The starting design is a 63-residue minibinder set against the glutamine amidotransferase domain of GMP synthase from Neisseria meningitidis.

Target: KILILDFGSQVTQLIARRVREAHVYCELHSFDMPLDEIKAFNPKGIILSGGPNSVYESDYQADTGIFDLGIPILGICYGMQFMAHHLGGEVQPGNQREFGYAQVKTIDSELTRGIQDDTPNTLDVWMSHGDKVSKLPTGFTVIGDTPSCPIAMMENAEKQFYGIQFHPEVTHTKQGRALLNRFVLDICGAQPS

Starting design: QRYVTPEELAEALDRLLESITDDEDMAAVMDYFENVPLSEVTIDEDGNFSDETLQEIKEFRNR

Structure prediction before any mutation:
Amino acid sequence: KILILDFGSQVTQLIARRVREAHVYCELHSFDMPLDEIKAFNPKGIILSGGPNSVYESDYQADTGIFDLGIPILGICYGMQFMAHHLGGEVQPGNQREFGYAQVKTIDSELTRGIQDDTPNTLDVWMSHGDKVSKLPTGFTVIGDTPSCPIAMMENAEKQFYGIQFHPEVTHTKQGRALLNRFVLDICGAQPS
Amino acid sequence: QRYVTPEELAEALDRLLESITDDEDMAAVMDYFENVPLSEVTIDEDGNFSDETLQEIKEFRNR
């Protein structure tokens, strides 16, 4: 089973829909779900959703003990920024929100292996950000970039932590379902039922 | 019209996004649903977003 932590975006409902389309049980809970309840849920993996807030605001913070549970974590948009911020990276505030199609150049990794669009090592995505990760946390590497977002995808392969700054849950990200299935089925080992 | 459940929102949003070909329309829809709470969203009897919600999406972009 997969836990999805909701940071206040209704687009999170599509993330849950995509996981259930893979026939994997998941539950969507508020970002402030207590660590004891997270442990009792016993997830195979955690997805941190996007949201409208800044990592520098005190109100939208998940329990950082999730990073010590020894399970894979995928951060999407705000969730990526939250992960980077709390693990010792930096998030740069943006002056202007950027929305639109982008092509992400990928590097082979456990998350990206064999997943590409028509051009090799390229993903057509719907990208959305104002803030962006500007410095990787220790143990992370860049696995995807665009000219405007040099850290569009990041990973810590040892801990199986992944961050992406685009929306995999929408059809405009052509390989979004493949990426989510890779995380949920292959990396987390959640079994379809 | 009635207020949406999470599952109804996901289904209606998925259909709406699939129908959009214009980047500005896509941005408006995504921006709205990233910022507006579930409690403000309504659907019609067919499970599509209400005319009121569609109008709010349009107006949200202009704020």
């Amino acid at each position: 089973k997969i836990l999805i932590l909701d940071f206040g975006s209704q687009v999170t409902q599509l993330i849950a829909r995509r996981v259930r389309e893979a026939h994997v049980y998941c539950e969507l809970h508020s970002f402030d779900m207590p660590l004891d309840e997270i442990k009792a849920f016993n997830p195979k993996g955690i997805i941190l959703s996007g949201g409208p807030n800044s990592v520098y605001e005190s109100d939208y913070q998940a329990d950082t003990g999730i990073f010590d549970l020894g399970i894979p974590i995928l951060g999407i948009c705000y969730g990526m920024q939250f992960m980077a911020h709390h693990l010792g990276g930096e998030v740069q505030p943006g002056n202007q929100r950027e929305f639109g199609y982008a092509q992400v150049k990928t590097i082979d990794s456990e998350l990206t292996r064999g997943i590409q669009d028509d051009t090799p090592n390229t993903l057509d995505v719907w990208m959305s950000h104002g803030d962006k990760v500007s410095k990787l946390p220790t143990g992370f590497t860049v696995i995807g970039d665009t000219p405007s977002c040099p850290i569009a995808m990041m990973e810590n392969a040892e801990k199986q932590f992944y961050g992406i700054q685009f929306h995999p849950e929408v059809t405009h990200t052509k390989q979004g379902r493949a990426l989510l299935n890779r995380f949920v089925l292959d990396i987390c080992g959640a079994q379809p039922s | 019209q009635r207020y949406v459940t999470p599952e109804e929102l996901a289904e209606a949003l998925d259909r709406l996004l699939e129908s959009i070909t214009d980047d500005e329309d896509m941005a408006a829809v995504m921006d709205y649903f990233e910022n507006v709470p579930l409690s403000e969203v309504t659907i019609d009897e067919d499970g599509n977003f209400s005319d009121e919600t569609l109008q709010e999406i349009k107006e949200f972009r202009n704020r």

Every structure and binding outcome here comes from computation, not experiment.

On the binder's first helix, Leu13 lies against target Val11 and Leu14, and Asp14 forms salt bridges with target Arg17 and Arg18. On the second, Met26 and Met30 cover target Trp126 and Val170. Each candidate makes substitutions in the best design so far, initially this one.

Which direction does predicted binding move with Ala10Tyr, Asp14Gln and Glu34Leu, given that Ala10 touches target Gln13, Asp14 pairs with the arginines, and Glu34 bonds to target Arg97 and His167?

Sharply downward. The candidate has no reliable modelled placement. Removing charges that match target arginines is a plausible cause, though no substitution can be singled out.

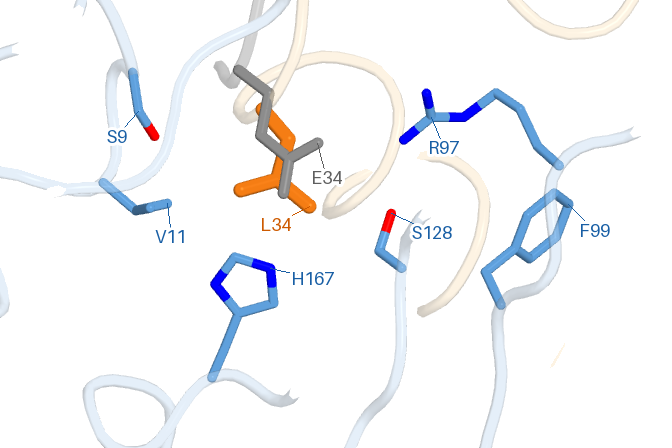
Glu34Leu, with the old side chain gray, the new one orange, and target residues including Arg97 and His167 blue. Only one of the repeated predictions is pictured each time, with dashes for its possible hydrogen bonds; the text goes by what most predictions agree on, which may be fewer bonds.

How does predicted affinity change with Leu9Phe, Asp23Pro and Leu38Ala, where Leu9 meets target Gln10 and Gln13, Asp23 meets target Tyr101, and Leu38 grazes target Gln10?

It holds about steady. Phe9 and Pro23 keep the same partners, and the Ala38 backbone hydrogen-bonds to target Gln10, suggesting tolerant positions.

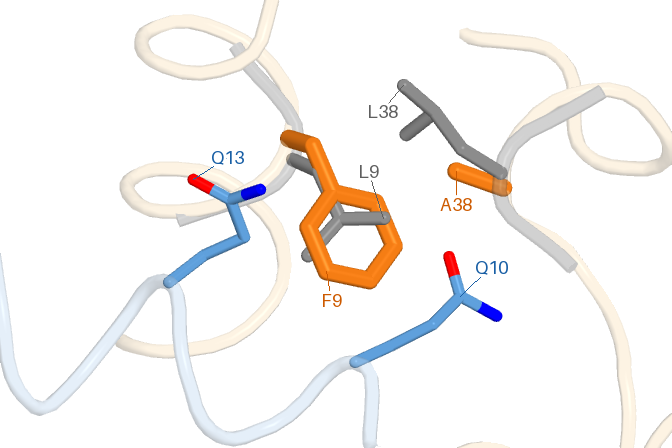
Leu9Phe and Leu38Ala beside target Gln10 and Gln13.

Asp31 rests on target Phe99, Phe33 and more faintly Val36 touch target Gln10, and Glu34 pairs with target Arg97. Is it true that Asp31Val, Phe33Ser, Glu34Val and Val36Ser would cost binding?

No, predicted binding is retained. Val34 trades the salt bridge for packing against target Val11 and Gly51. Ser33 keeps a backbone hydrogen bond to target Gln10, which apparently needs no aromatic ring, and Ser36 adds another.

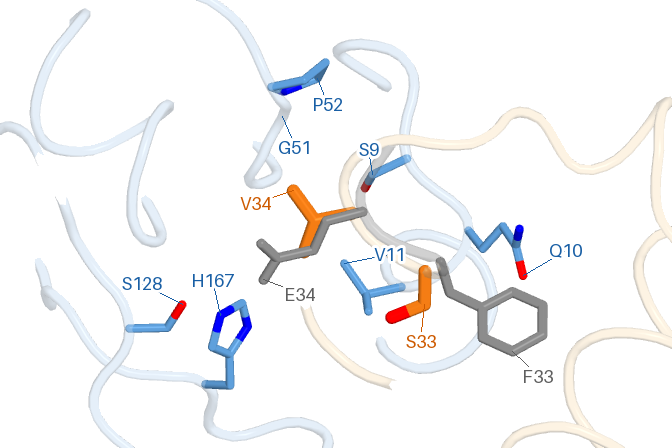
Glu34Val and Phe33Ser near target Gln10, Val11 and Gly51.

Glu7 grazes target Arg20, Asp14 holds its salt bridges, Met26 nestles among target Trp126, Val170 and His172, and Phe33 meets target Gln10. Which way does modelled binding go with Glu7Trp, Asp14Leu, Met26Trp and Phe33Ser?

Far downward, leaving no dependable pose. Both collapses remove Asp14, which suggests its charge matters, although the bulky tryptophans could also contribute.

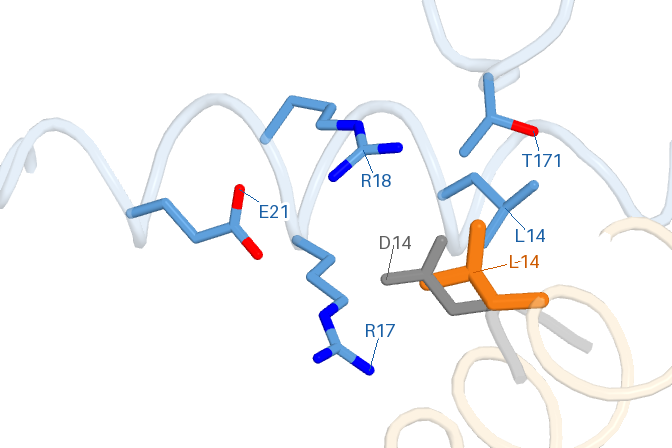
Asp14Leu facing target Leu14, Arg17 and Arg18.

What happens to predicted affinity with Glu11Asp, Arg15Lys, Met26Phe and Asn35Tyr? Glu11 skims target Arg17, Arg15 has no steady partner, Met26 sits against target Trp126, and Asn35 brushes target Pro52.

It falls. Asp11 pairs with target Arg17, Phe26 keeps methionine's partners, and Tyr35 hydrogen-bonds to target Arg97, but the first helix loses some packing. Added bonds evidently need not improve the overall fit.

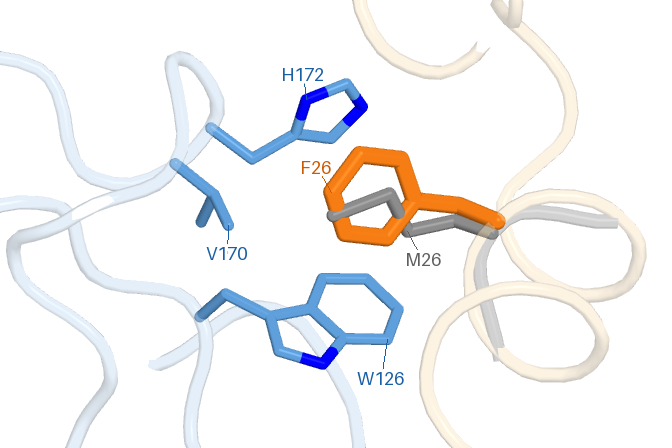
Met26Phe among target Trp126, Val170 and His172.

Would Glu11Asp and Met26Phe cost binding if joined instead by Leu9Phe, beside target Gln10 and Gln13, and Leu54Ile, off the interface?

No, computed binding is retained. The Asp11 salt bridge and the first-helix packing losses recur, so the previous decline may owe more to Asn35Tyr or Arg15Lys, of which only the tyrosine contacts the target.

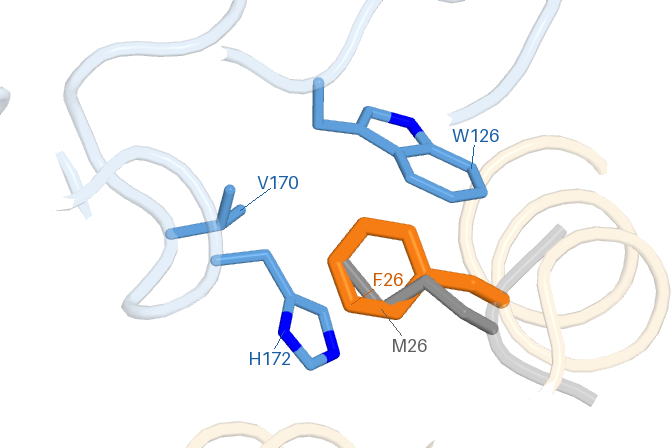
Met26Phe with target Trp126, Val170 and His172.

Where does predicted binding move with Arg2His, Asn35Arg and Val41Ile, when of the old residues only Asn35 even brushes the target, at Pro52?

Upward, and this candidate becomes the best design so far. Arg35 packs against target Pro52, Ile41 grazes target Gln10, and binder Asp23 and Glu24 reach target Phe99. The longer side chain at 35 may help, but its effect is not isolated.

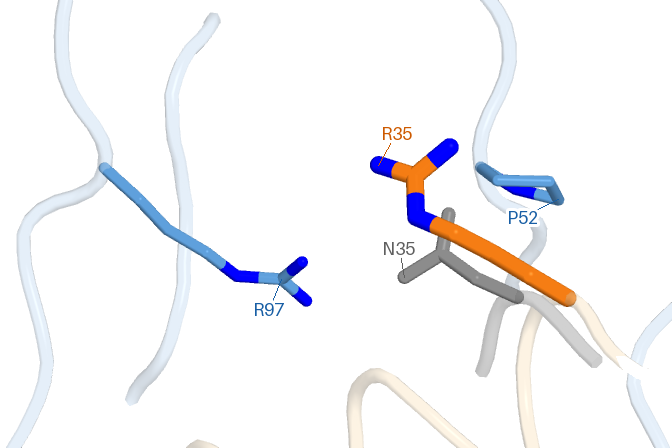
Asn35Arg beside target Pro52 and Arg97.

Glu11 now touches target Arg17, the Ile20 backbone bonds to target His172, Glu34 meets target Ser9, and Leu38 skims target Gln10. How does predicted affinity respond to Glu11Asp, Ile20Thr, Glu34Ile and Leu38Asn?

It stays about level. Asp11 gains a salt bridge, Thr20 keeps the backbone bond, and Ile34 meets target Pro52 and His167. Lost packing at binder Ala10 and Leu13 may offset the gains.

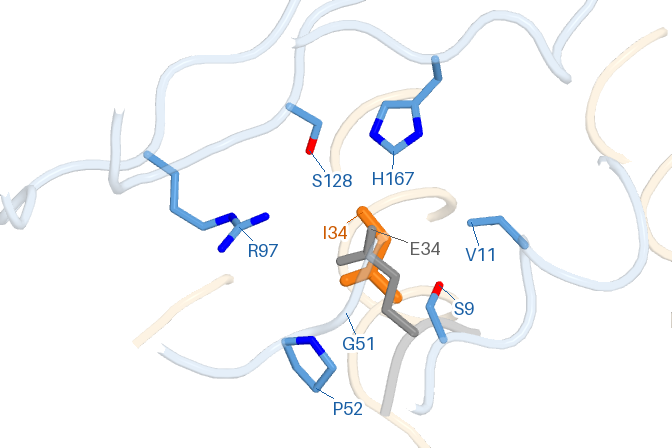
Glu34Ile near target Ser9, Pro52 and His167.

Do Glu18Lys and Glu56Ala sacrifice binding, given that Glu18 lightly touches target Thr171 and His172 and Glu56 has no lasting contact?

No, modelled binding is much the same. Lys18 rests on target Thr171, and the tolerated reversal suggests that charge matters little there.

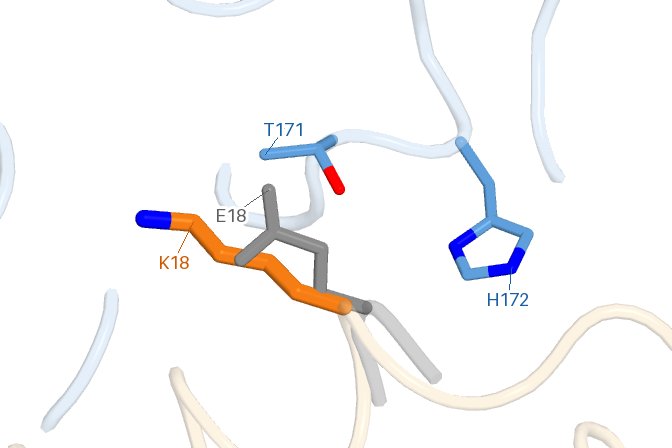
Glu18Lys beside target Thr171 and His172.

Which direction does computed binding take with Ala28Val, off the interface, and Glu34Ser, where glutamate lies against target Ser9?

Upward, and both substitutions are carried forward. Ser34 only brushes target residues 8 to 11 and Pro52, Val28 makes no steady contact, and binder Asp31 now packs against target Arg97. A small residue may fit more easily at 34, though Val28 could act indirectly.

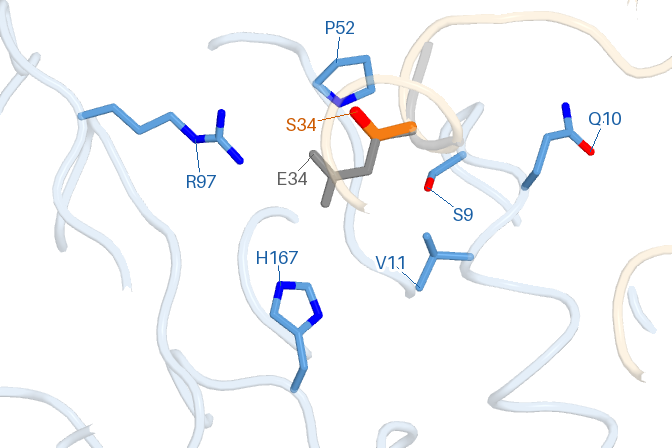
Glu34Ser near target Ser9, Pro52 and Arg97.

What becomes of predicted affinity with Glu7Asp, Arg15Lys and Asp31Glu, where only Asp31 engages the target, through packing and a salt bridge at Arg97?

It holds steady. Glu31 preserves both interactions and Asp7 just reaches target Arg20, consistent with substitutions that conserve charge.

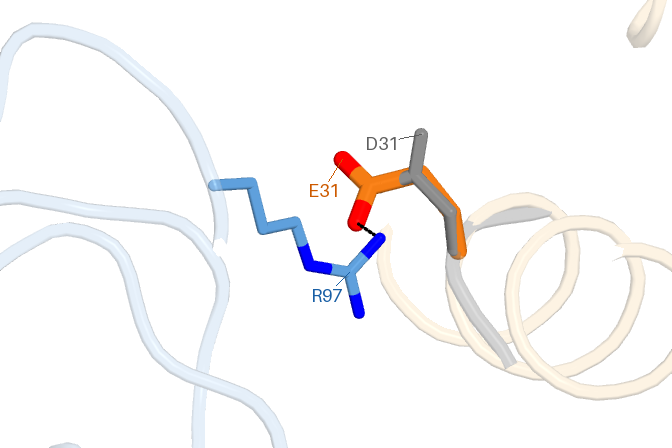
Asp31Glu facing target Arg97.

Would binding suffer if Asp31Glu, at that salt bridge, came with Tyr3Asn, which replaces a residue clear of the target?

No, it is predicted to be retained. Glu31 again pairs with target Arg97, so either acid seems to serve.

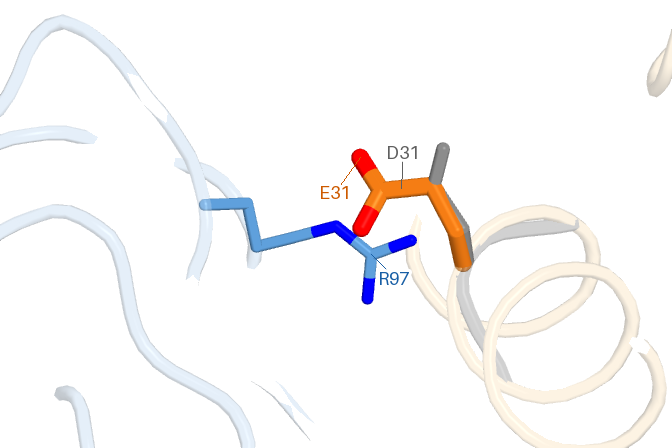
Asp31Glu alongside target Arg97.

Which way does modelled binding move with Asp22Ser and Glu59Asp, when neither old residue steadily touches the target?

Nowhere much. The new residues also lack partners. Binder Asp31 loses its salt bridge and Arg35 sits near the like-charged target Arg97, which suggests that this bridge is dispensable.

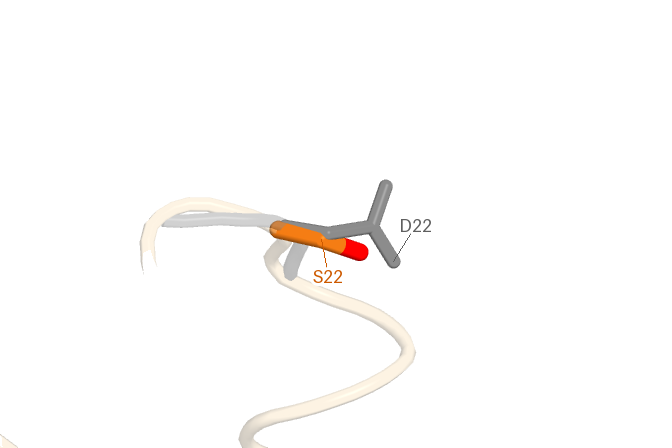
Asp22Ser, with no target residue close enough to draw.

How does predicted affinity change when Arg15Lys and Asp22Ser, both at noncontacting positions, accompany Asp31Glu opposite target Arg97?

Hardly at all. Glu31 keeps the salt bridge, while binder Arg35 again approaches target Arg97, apparently at little cost.

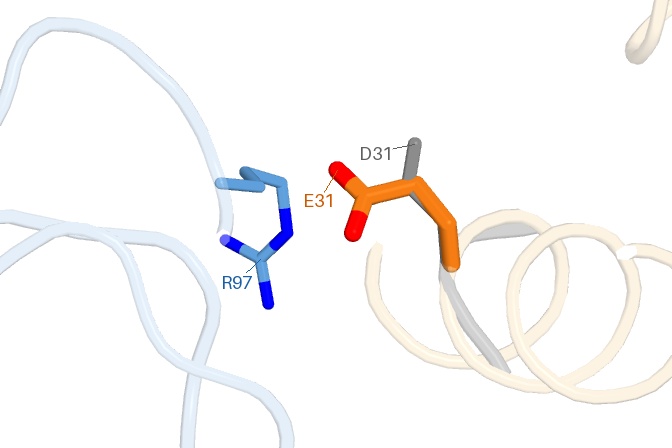
Asp31Glu next to target Arg97.

Is it true that Ser34Glu and Asn48Asp would cost binding? Ser34 skims the target around Ser9 and Pro52, and Asn48 has no steady partner.

Yes, predicted binding is weakened. Glu34 makes only glancing contacts, including target Gly50, Gly51 and His167, and binder Asp23 and Glu24 lose target Phe99. Asp48 stays out of contact. Together with the earlier gain, this suggests that an unpaired glutamate suits the site less well than serine.

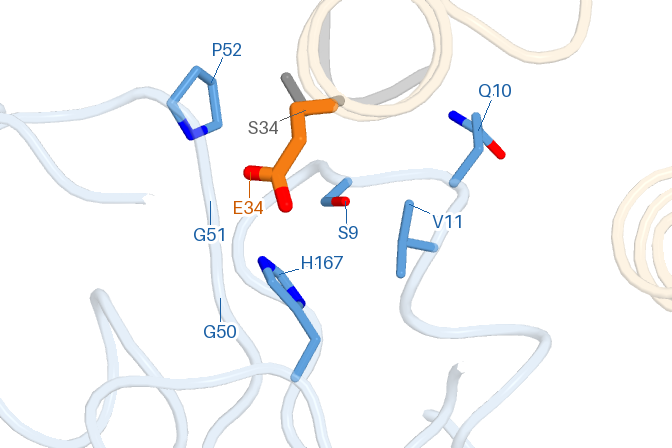
Ser34Glu near target Gly50, Gly51, Pro52 and His167.

Where does computed binding go with Asp31Glu, Ile43Val, Lys58Glu and Glu59Asp, when of these only Asp31 contacts the target, at Arg97?

Upward, and all of them are kept. Glu31 retains the salt bridge and the others remain off the interface. The contacts do not explain the gain, and earlier candidates carrying Asp31Glu or Glu59Asp show none.

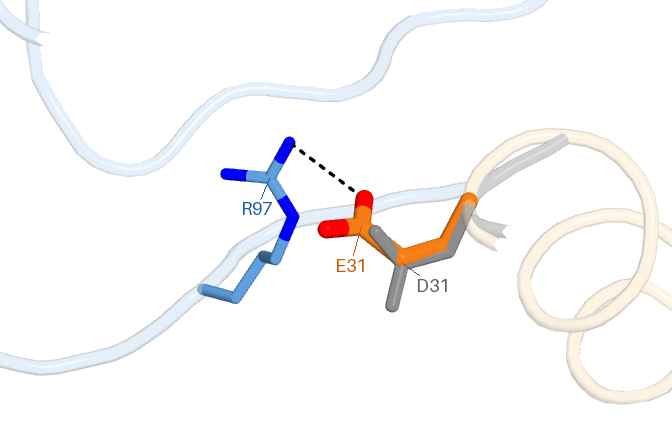
Asp31Glu opposite target Arg97.

What happens to predicted affinity with Tyr3Asn, Val4Ala, Glu7Asp and Arg63Gln, all at positions without steady target contact?

It holds about steady, probably because the replacements also stay clear of the target. They are not kept.

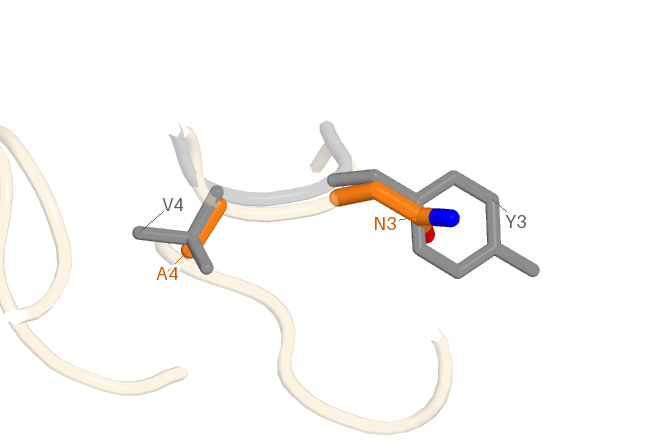
Tyr3Asn and Val4Ala, with no target residue near enough to show.

The best design overall carries Arg2His, Ala28Val, Asp31Glu, Glu34Ser, Asn35Arg, Val41Ile, Ile43Val, Lys58Glu and Glu59Asp. Its interface is confidently modelled, and its predicted binding is far better than the starting design's.

Final design: QHYVTPEELAEALDRLLESITDDEDMAVVMEYFSRVPLSEITVDEDGNFSDETLQEIEDFRNR

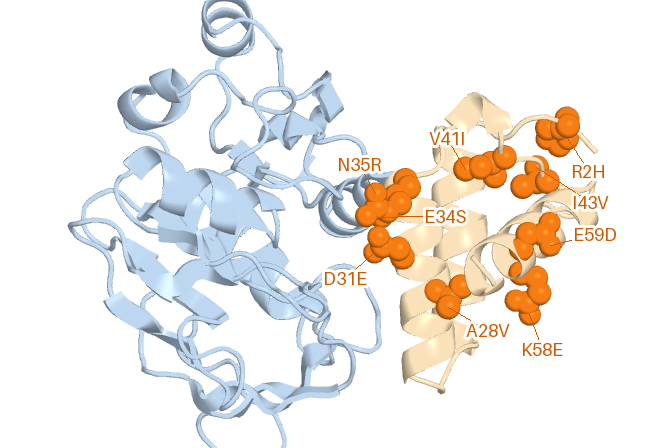
The final complex, with the target pale blue, the binder pale orange, and side chains that differ from the start as orange spheres.

What, then, does this target want from a binder?

The predictions favor a nonpolar center, with binder Leu13 on target Val11 and Leu14, and binder Met26, Ala27 and Met30 around target Trp126. Phenylalanine appears tolerable at 26. They also favor an acid at binder position 14 facing target Arg17 and Arg18. Backbone hydrogen bonds join binder position 20 to target His172, and positions 33 and 36 to target Gln10, with some freedom of side chain.

Near target Pro52, the favored pattern is a small serine at 34 and arginine at 35, with either acid at 31 able to pair with target Arg97. The predictions argue against removing Asp14, restoring glutamate at 34 and, less certainly, placing tyrosine at 35. Because every candidate combines substitutions, each of these preferences remains an inference.